Engineer: The target is a DUF2892 domain-containing protein: MALAETPYRVAEHTVDEVNWRIEEEMRERLRHYALYPEKIDQRLQELDEEWDIERTLEANAASLSLVGLTLGLAVNRKFLLFPVAISAFLLQHAIQGWCPPIPLFRRLGVRTQREIETERIALKILRSDFDEISHDVHPATVVNAVHR

The starting design is a 74-residue minibinder: SPHHLEEEARRQLAIALAKAGKAYQQAVFSQFEKNTESAGLSPEEHEERMREIRAIASGILDFISGFIEALEAQ

Computed backbone of the complex, before any changes:
Amino acid sequence: MALAETPYRVAEHTVDEVNWRIEEEMRERLRHYALYPEKIDQRLQELDEEWDIERTLEANAASLSLVGLTLGLAVNRKFLLFPVAISAFLLQHAIQGWCPPIPLFRRLGVRTQREIETERIALKILRSDFDEISHDVHPATVVNAVHR
Amino acid sequence: SPHHLEEEARRQLAIALAKAGKAYQQAVFSQFEKNTESAGLSPEEHEERMREIRAIASGILDFISGFIEALEAQ
Repeated sequence: MALAETPYRVAEHTVDEVNWRIEEEMRERLRHYALYPEKIDQRLQELDEEWDIERTLEANAASLSLVGLTLGLAVNRKFLLFPVAISAFLLQHAIQGWCPPIPLFRRLGVRTQREIETERIALKILRSDFDEISHDVHPATVVNAVHR
Repeated sequence: SPHHLEEEARRQLAIALAKAGKAYQQAVFSQFEKNTESAGLSPEEHEERMREIRAIASGILDFISGFIEALEAQ
């Protein structure tokens, strides 16, 4: 069984309609920011605050495990099965890039880091951050432009 | 007695941990809402997604709150 490469793992396990919708929403936003380039800086800050699918999964798993552990220690030990199941989901995700909550998160618009960075780079292109880049520039100039 | 103080301390610790779990879960749902607000959706799509997020949040947060209330009532 071939495992999906890390940057594509979630998208390869997402229904094509949801992937298309996520991409179309980004394209509509980029059309908007092409008309209002003065708002790009604010959008880049929003992207800095957006949680990708990995962070979303981790935060949900940690918070619900904490509740499950508390219930298991304070009310009934059977609630410890809850953190165990969550750990199994996390292991499945670490190995396969998918677990049962992922389809819900994707339908709600949670994006992969790659998808977020695609929008960031597109916005930087619209902001003209890379206009000085050519085939002849030193590699350090390219790296500096990407980090800008 | 020492046993009653230990039982009360454990109860208070459980309440504190459950409240922390609730607060972190609230942060997760706040992120879903924030992402929806900045996604540039049509008003209809925005309302549909927000309704789904709030329904899920209500189920999970009400469950945690019920547990906290039960512990506080002991």

Where do they meet?

Analyst: Two binder helices lie against a mostly helical site. The target offers a nonpolar stretch around V67 and L71, polar N60 and S63, a hydrophobic patch including F105 and L108, and acidic E25, E46 and E49. All structures and outcomes here are computed predictions, untested by experiment.

Engineer: What happens with the binder replacements V28Y and I56F? V28, in helix 1, sits against target W51, A59 and N60, while I56, in helix 2, meets target L104.

Analyst: Predicted affinity decreases sharply, so the start remains the working design. Y28 trades target A59 for T56, F56 only grazes target F105, and binder F32 loses target T56. The rings may be too bulky, but neither can be blamed alone.

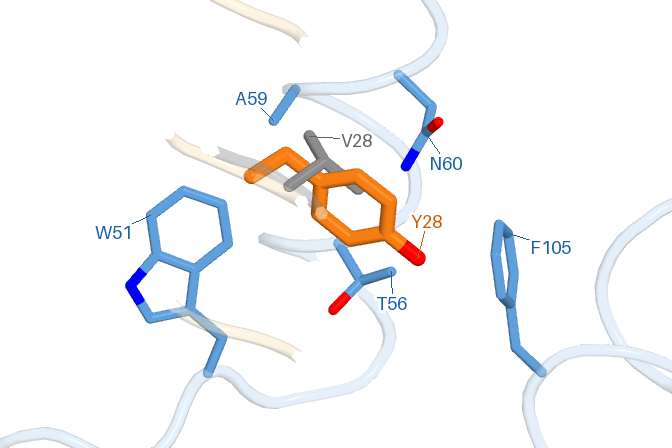
V28Y beside target W51, T56, A59 and N60, with the old side chain gray, the new one orange and target residues blue. In every panel, a dashed line is a polar contact in that particular model; the text counts only contacts that most of the models share.

Engineer: And S38R? This helix 1 serine hydrogen-bonds to target R43 through its backbone.

Analyst: Predicted affinity is higher, and this becomes the working design. R38 keeps that bond, rests against target E46 and forms a salt bridge with target E49, which binder K34 gives up. A long, positive side chain probably suits this acidic patch.

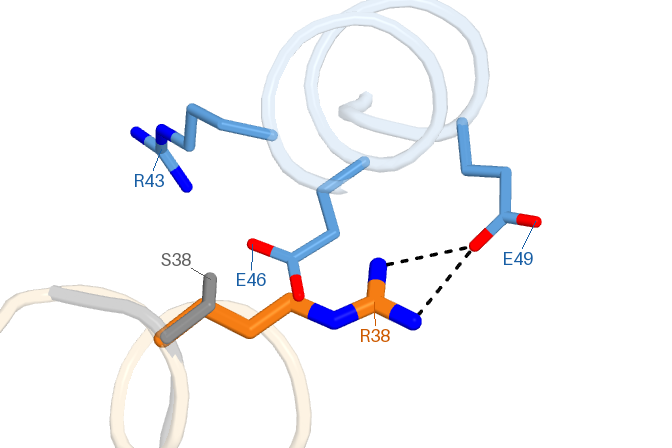
S38R with target R43, E46 and E49.

Engineer: What about R49M in helix 2? The arginine forms a salt bridge with target E25, lies against target L108 and hydrogen-bonds to its backbone.

Analyst: That design is a far poorer predicted binder, so R49 stays. Methionine still touches L108 but makes neither polar interaction, which likely explains the drop. Binder I53 and I56 also lose target L108 and L104, respectively.

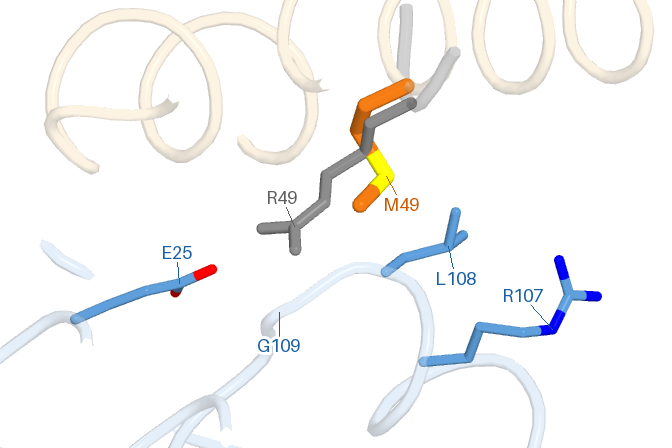
R49M with target E25, R107 and L108.

Engineer: Binder F63, in helix 2, leans on target L71. What does F63M do?

Analyst: Predicted affinity is about the same, and F63 stays. M63 has no stable target contact, and binder R49 loses its hydrogen bond to target L108. Neither that bond nor the ring seems essential.

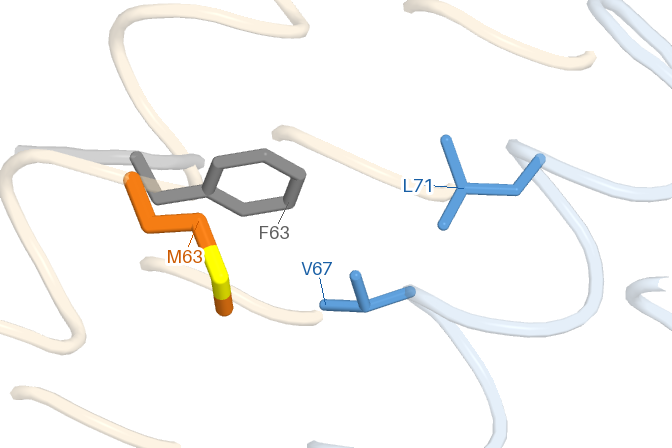
F63M with target V67 and L71.

Engineer: How about Q25H with R38H? Q25, in helix 1, hydrogen-bonds to target N60 and S63 and touches L64; R38 engages target R43, E46 and E49.

Analyst: Predicted affinity is much lower, and neither is kept. H25 loses the bond to N60 and H38 the salt bridge to E49, which binder K34 resumes. Histidine is mostly neutral and has a different reach, so either loss could be responsible.

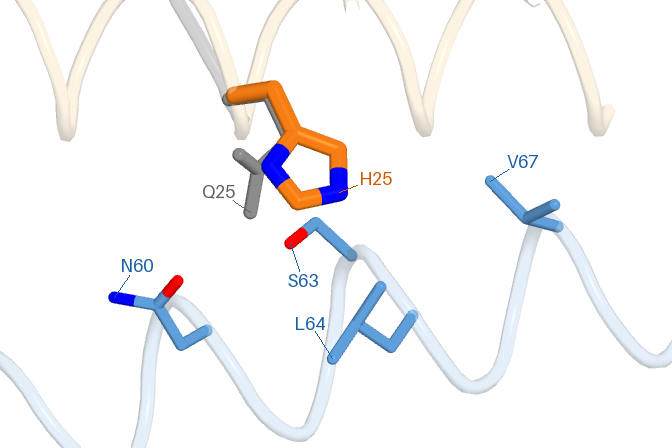
Q25H with target N60, S63 and L64.

Engineer: And V28L with I60V? V28 touches target W51, A59 and N60, while I60, in helix 2, just brushes target L64.

Analyst: Predicted affinity hardly moves, so the working design stands. L28 exchanges target A59 for T56, and V60 makes no lasting contact. Tyrosine makes the same exchange, so losing A59 probably doesn't explain that earlier drop.

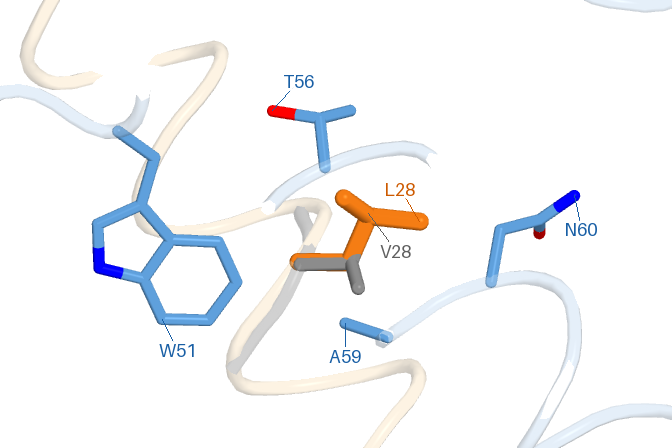
V28L with target W51, T56, A59 and N60.

Engineer: What if R49I replaces the arginine spanning target E25 and L108?

Analyst: Predicted affinity decreases greatly, and R49 is retained. No reliable bound arrangement emerges, so new contacts can't be described. Isoleucine presumably lacks the reach and charge to engage E25.

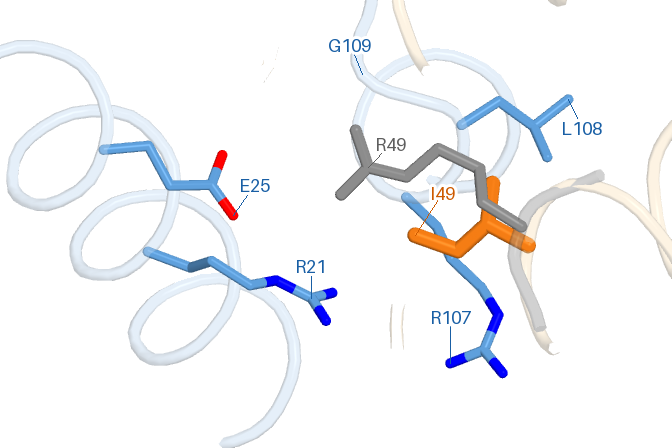
R49I with target R21, E25 and L108.

Engineer: And R49E, at that same contact with target E25 and L108?

Analyst: It is also a much poorer predicted binder and is set aside. Its placement is uncertain, but a negative side chain would plausibly repel E25.

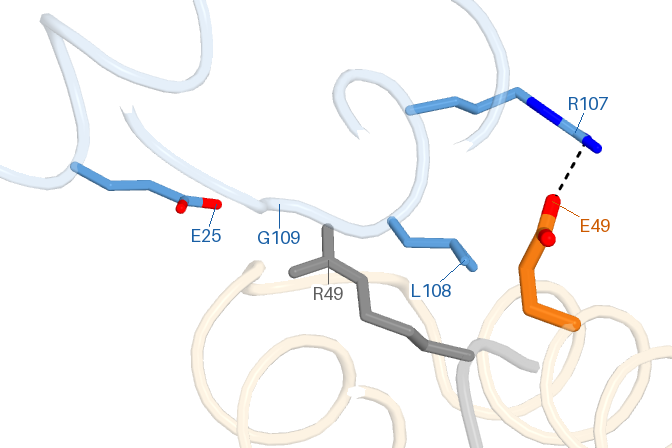
R49E with target E25, R107 and L108.

Engineer: V28I enlarges the valine facing target W51, A59 and N60. How does it fare?

Analyst: Predicted affinity is essentially unchanged, and valine stays. Isoleucine meets the same residues, suggesting room for a slightly larger aliphatic group but no reward for it.

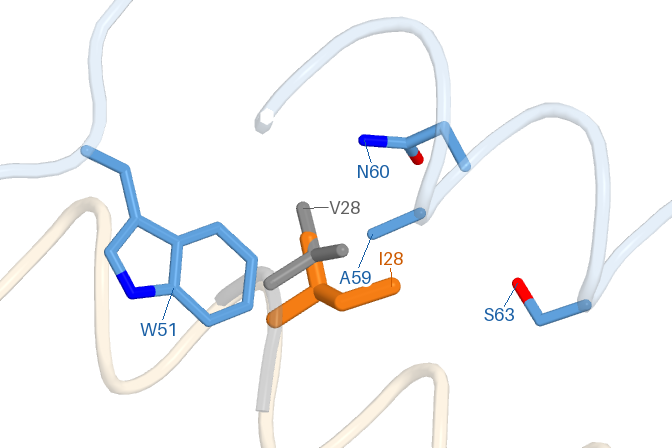
V28I with target W51, A59 and N60.

Engineer: What about R10M with E45W? R10, in helix 1, touches target L73, while E45, in helix 2, has no consistent target partner.

Analyst: The design is a comparable predicted binder and isn't adopted. W45 reaches target R21, but binder M10 and L13 lose L73, and binder A18 loses target T70. The gain and losses may cancel.

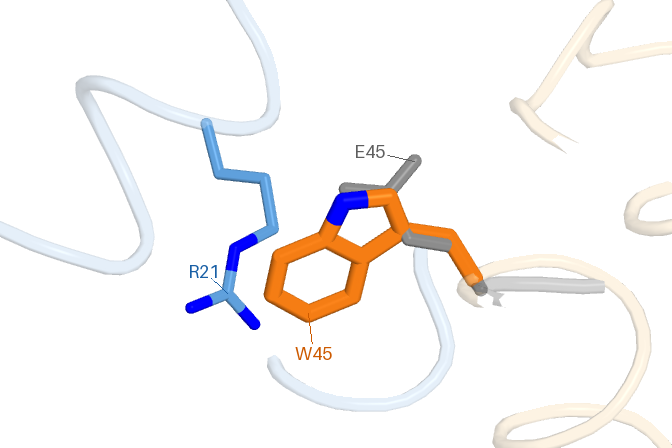
E45W with target R21.

Engineer: And R10Q alone, where arginine meets target L73?

Analyst: Predicted affinity stays about level, so R10 remains. Neither Q10 nor binder L13 holds L73, which suggests that contact contributes little.

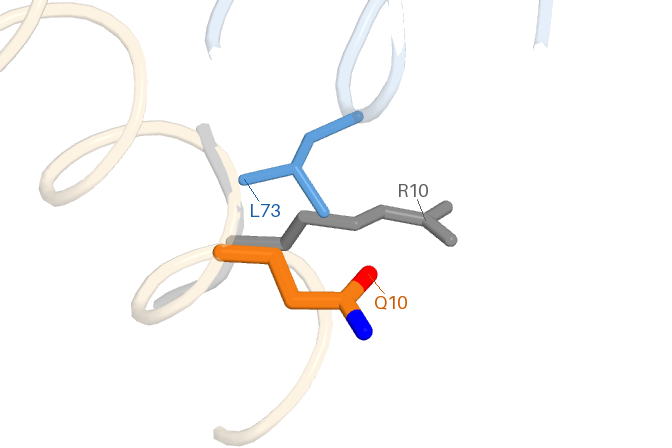
R10Q with target L73.

Engineer: R38 bonds to target R43, touches E46 and pairs with E49. What does R38K do?

Analyst: Predicted affinity is lower, so arginine stays. Lysine keeps the backbone bond but makes its salt bridge with target E46, leaving target E49 to binder K34. Charge alone seems insufficient; arginine's longer, broader tip may suit E49 better.

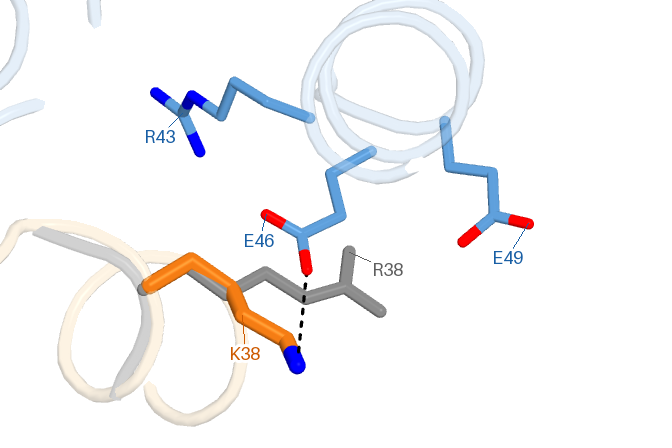
R38K with target R43, E46 and E49.

Engineer: How does R49H compare with the arginine holding target E25 and L108?

Analyst: Predicted affinity is far lower, and the replacement is dropped. Histidine only skims target R107 and L108. Like methionine, isoleucine and glutamate, it offers E25 no long, positive partner, the likely shared problem.

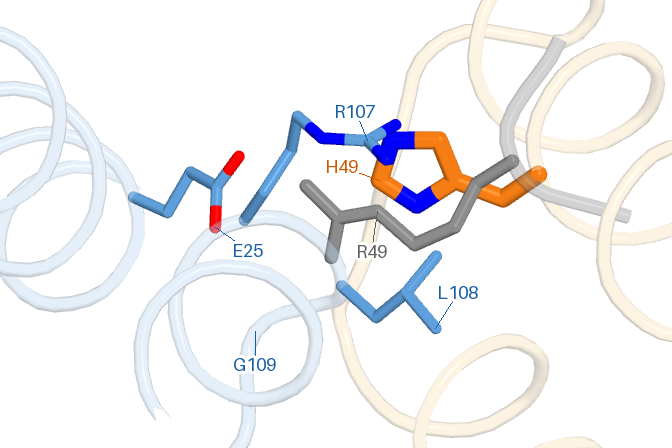
R49H with target E25, R107 and L108.

Engineer: In helix 2, F67 lies against target T70, L71 and V75. What about F67L?

Analyst: Predicted affinity increases, and F67L joins S38R in the working design. Leucine keeps T70 and L71 but not V75. Binder A14 and L17 gain target T70 and L69, respectively, while binder Q25 loses target L64. The smaller side chain may let the neighbouring helix settle closer.

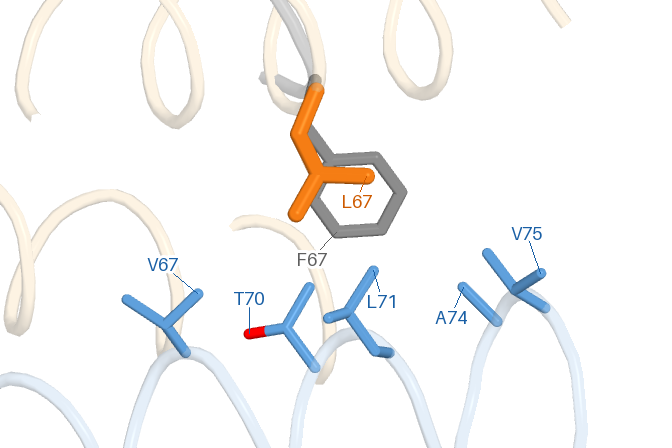
F67L with target T70, L71 and V75.

Engineer: And R10K, for the arginine beside target L73?

Analyst: There is little change in predicted affinity, and R10 stays. Lysine hardly reaches L73, again suggesting a tolerant position.

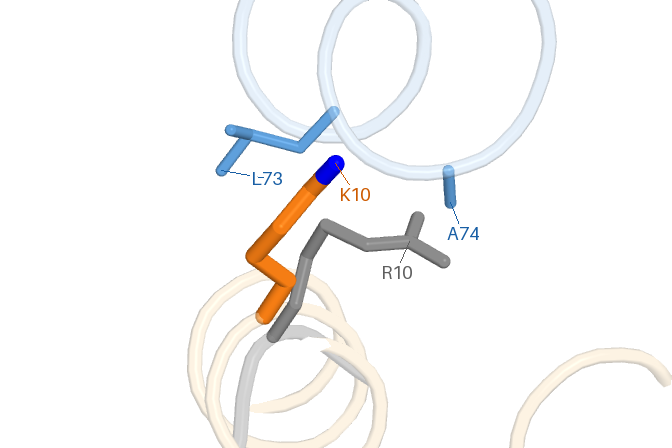
R10K with target L73 and A74.

Engineer: L41, in the binder's loop, rests on target E25. What does L41K do?

Analyst: Predicted affinity is similar, so leucine remains. K41 forms a salt bridge with E25 while binder R49 loses its own, and binder R38 loses its bond to target R43. Lysine may simply take over an existing charge pairing.

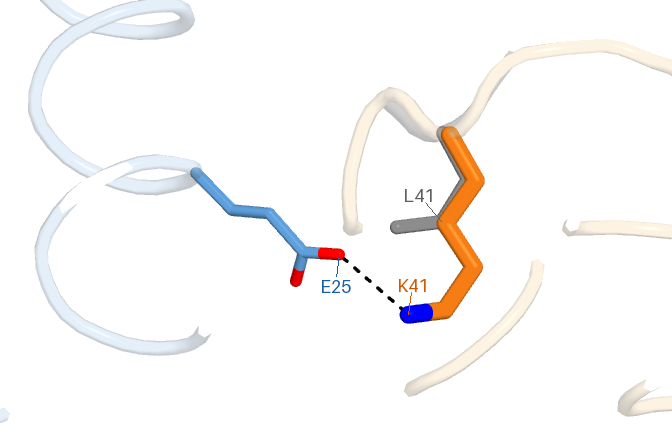
L41K with target E25.

Engineer: What about Y24G with F32L, both in helix 1? Y24 touches target S63 and L66; F32 touches target T56, F105, L108 and V110.

Analyst: This is a better predicted binder, and both replacements are carried forward. G24 scarcely meets S63, L32 keeps only F105, and binder Q25 regains target L64. The contacts don't readily explain the gain. Less bulk might ease crowding, but neither replacement can be credited alone.

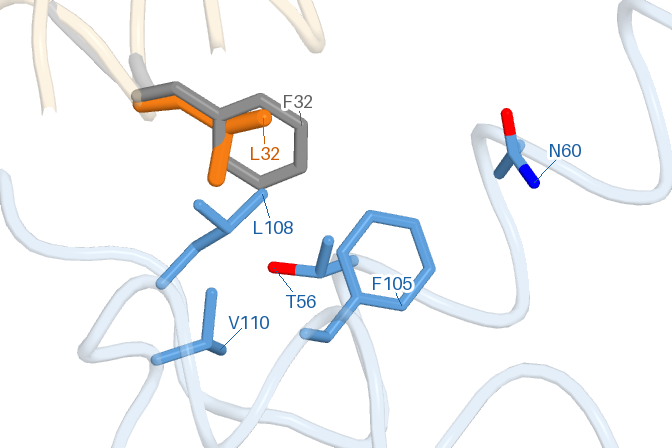
F32L with target T56, F105, L108 and V110.

Engineer: And E52D? This helix 2 glutamate forms a salt bridge with target R107 and touches target L108.

Analyst: Predicted affinity holds roughly steady, and E52 stays. The shorter aspartate loses the bridge and only grazes L108, while binder L32 loses target F105. Those contacts appear dispensable here.

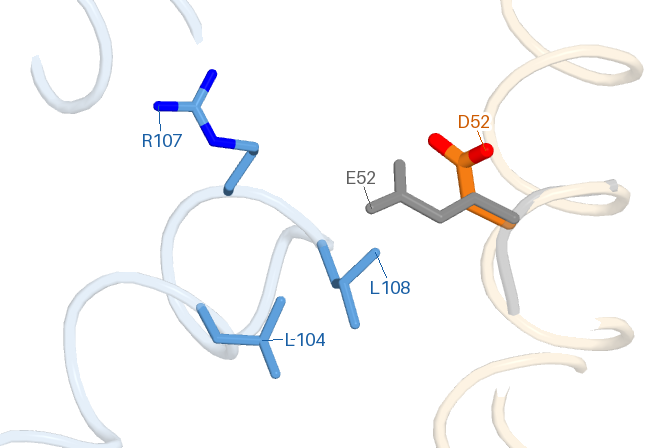
E52D with target L104, R107 and L108.

Engineer: Which design is best overall?

Analyst: The one carrying Y24G, F32L, S38R and F67L, whose predicted affinity is far higher than the start's: SPHHLEEEARRQLAIALAKAGKAGQQAVFSQLEKNTERAGLSPEEHEERMREIRAIASGILDFISGLIEALEAQ

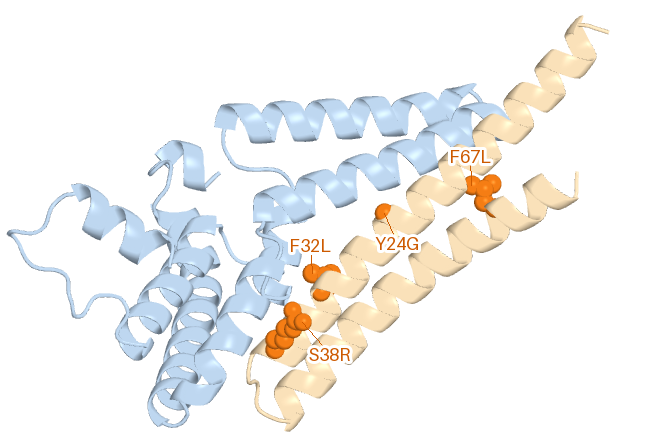
The final complex, with the target pale blue, the binder pale orange and side chains that differ from the start as orange spheres.

Engineer: So what does this target want from a binder?

Analyst: The predictions favor arginine at binder position 49, spanning target E25 and L108, and at 38, against target E46 and E49. Binder Q25 supplies hydrogen bonds to target N60 and S63, though its contribution isn't isolated. Modest aliphatic side chains suit the nonpolar contacts: valine or a close relative at 28, and leucine at 67. Glycine at 24 and leucine at 32 are favored as a pair, while positions 10, 41, 52 and 63 tolerate the replacements tried.

The predictions argue against giving up either key arginine, even for lysine at 38, against histidines at 25 and 38 together, and against adding aromatic rings at both 28 and 56.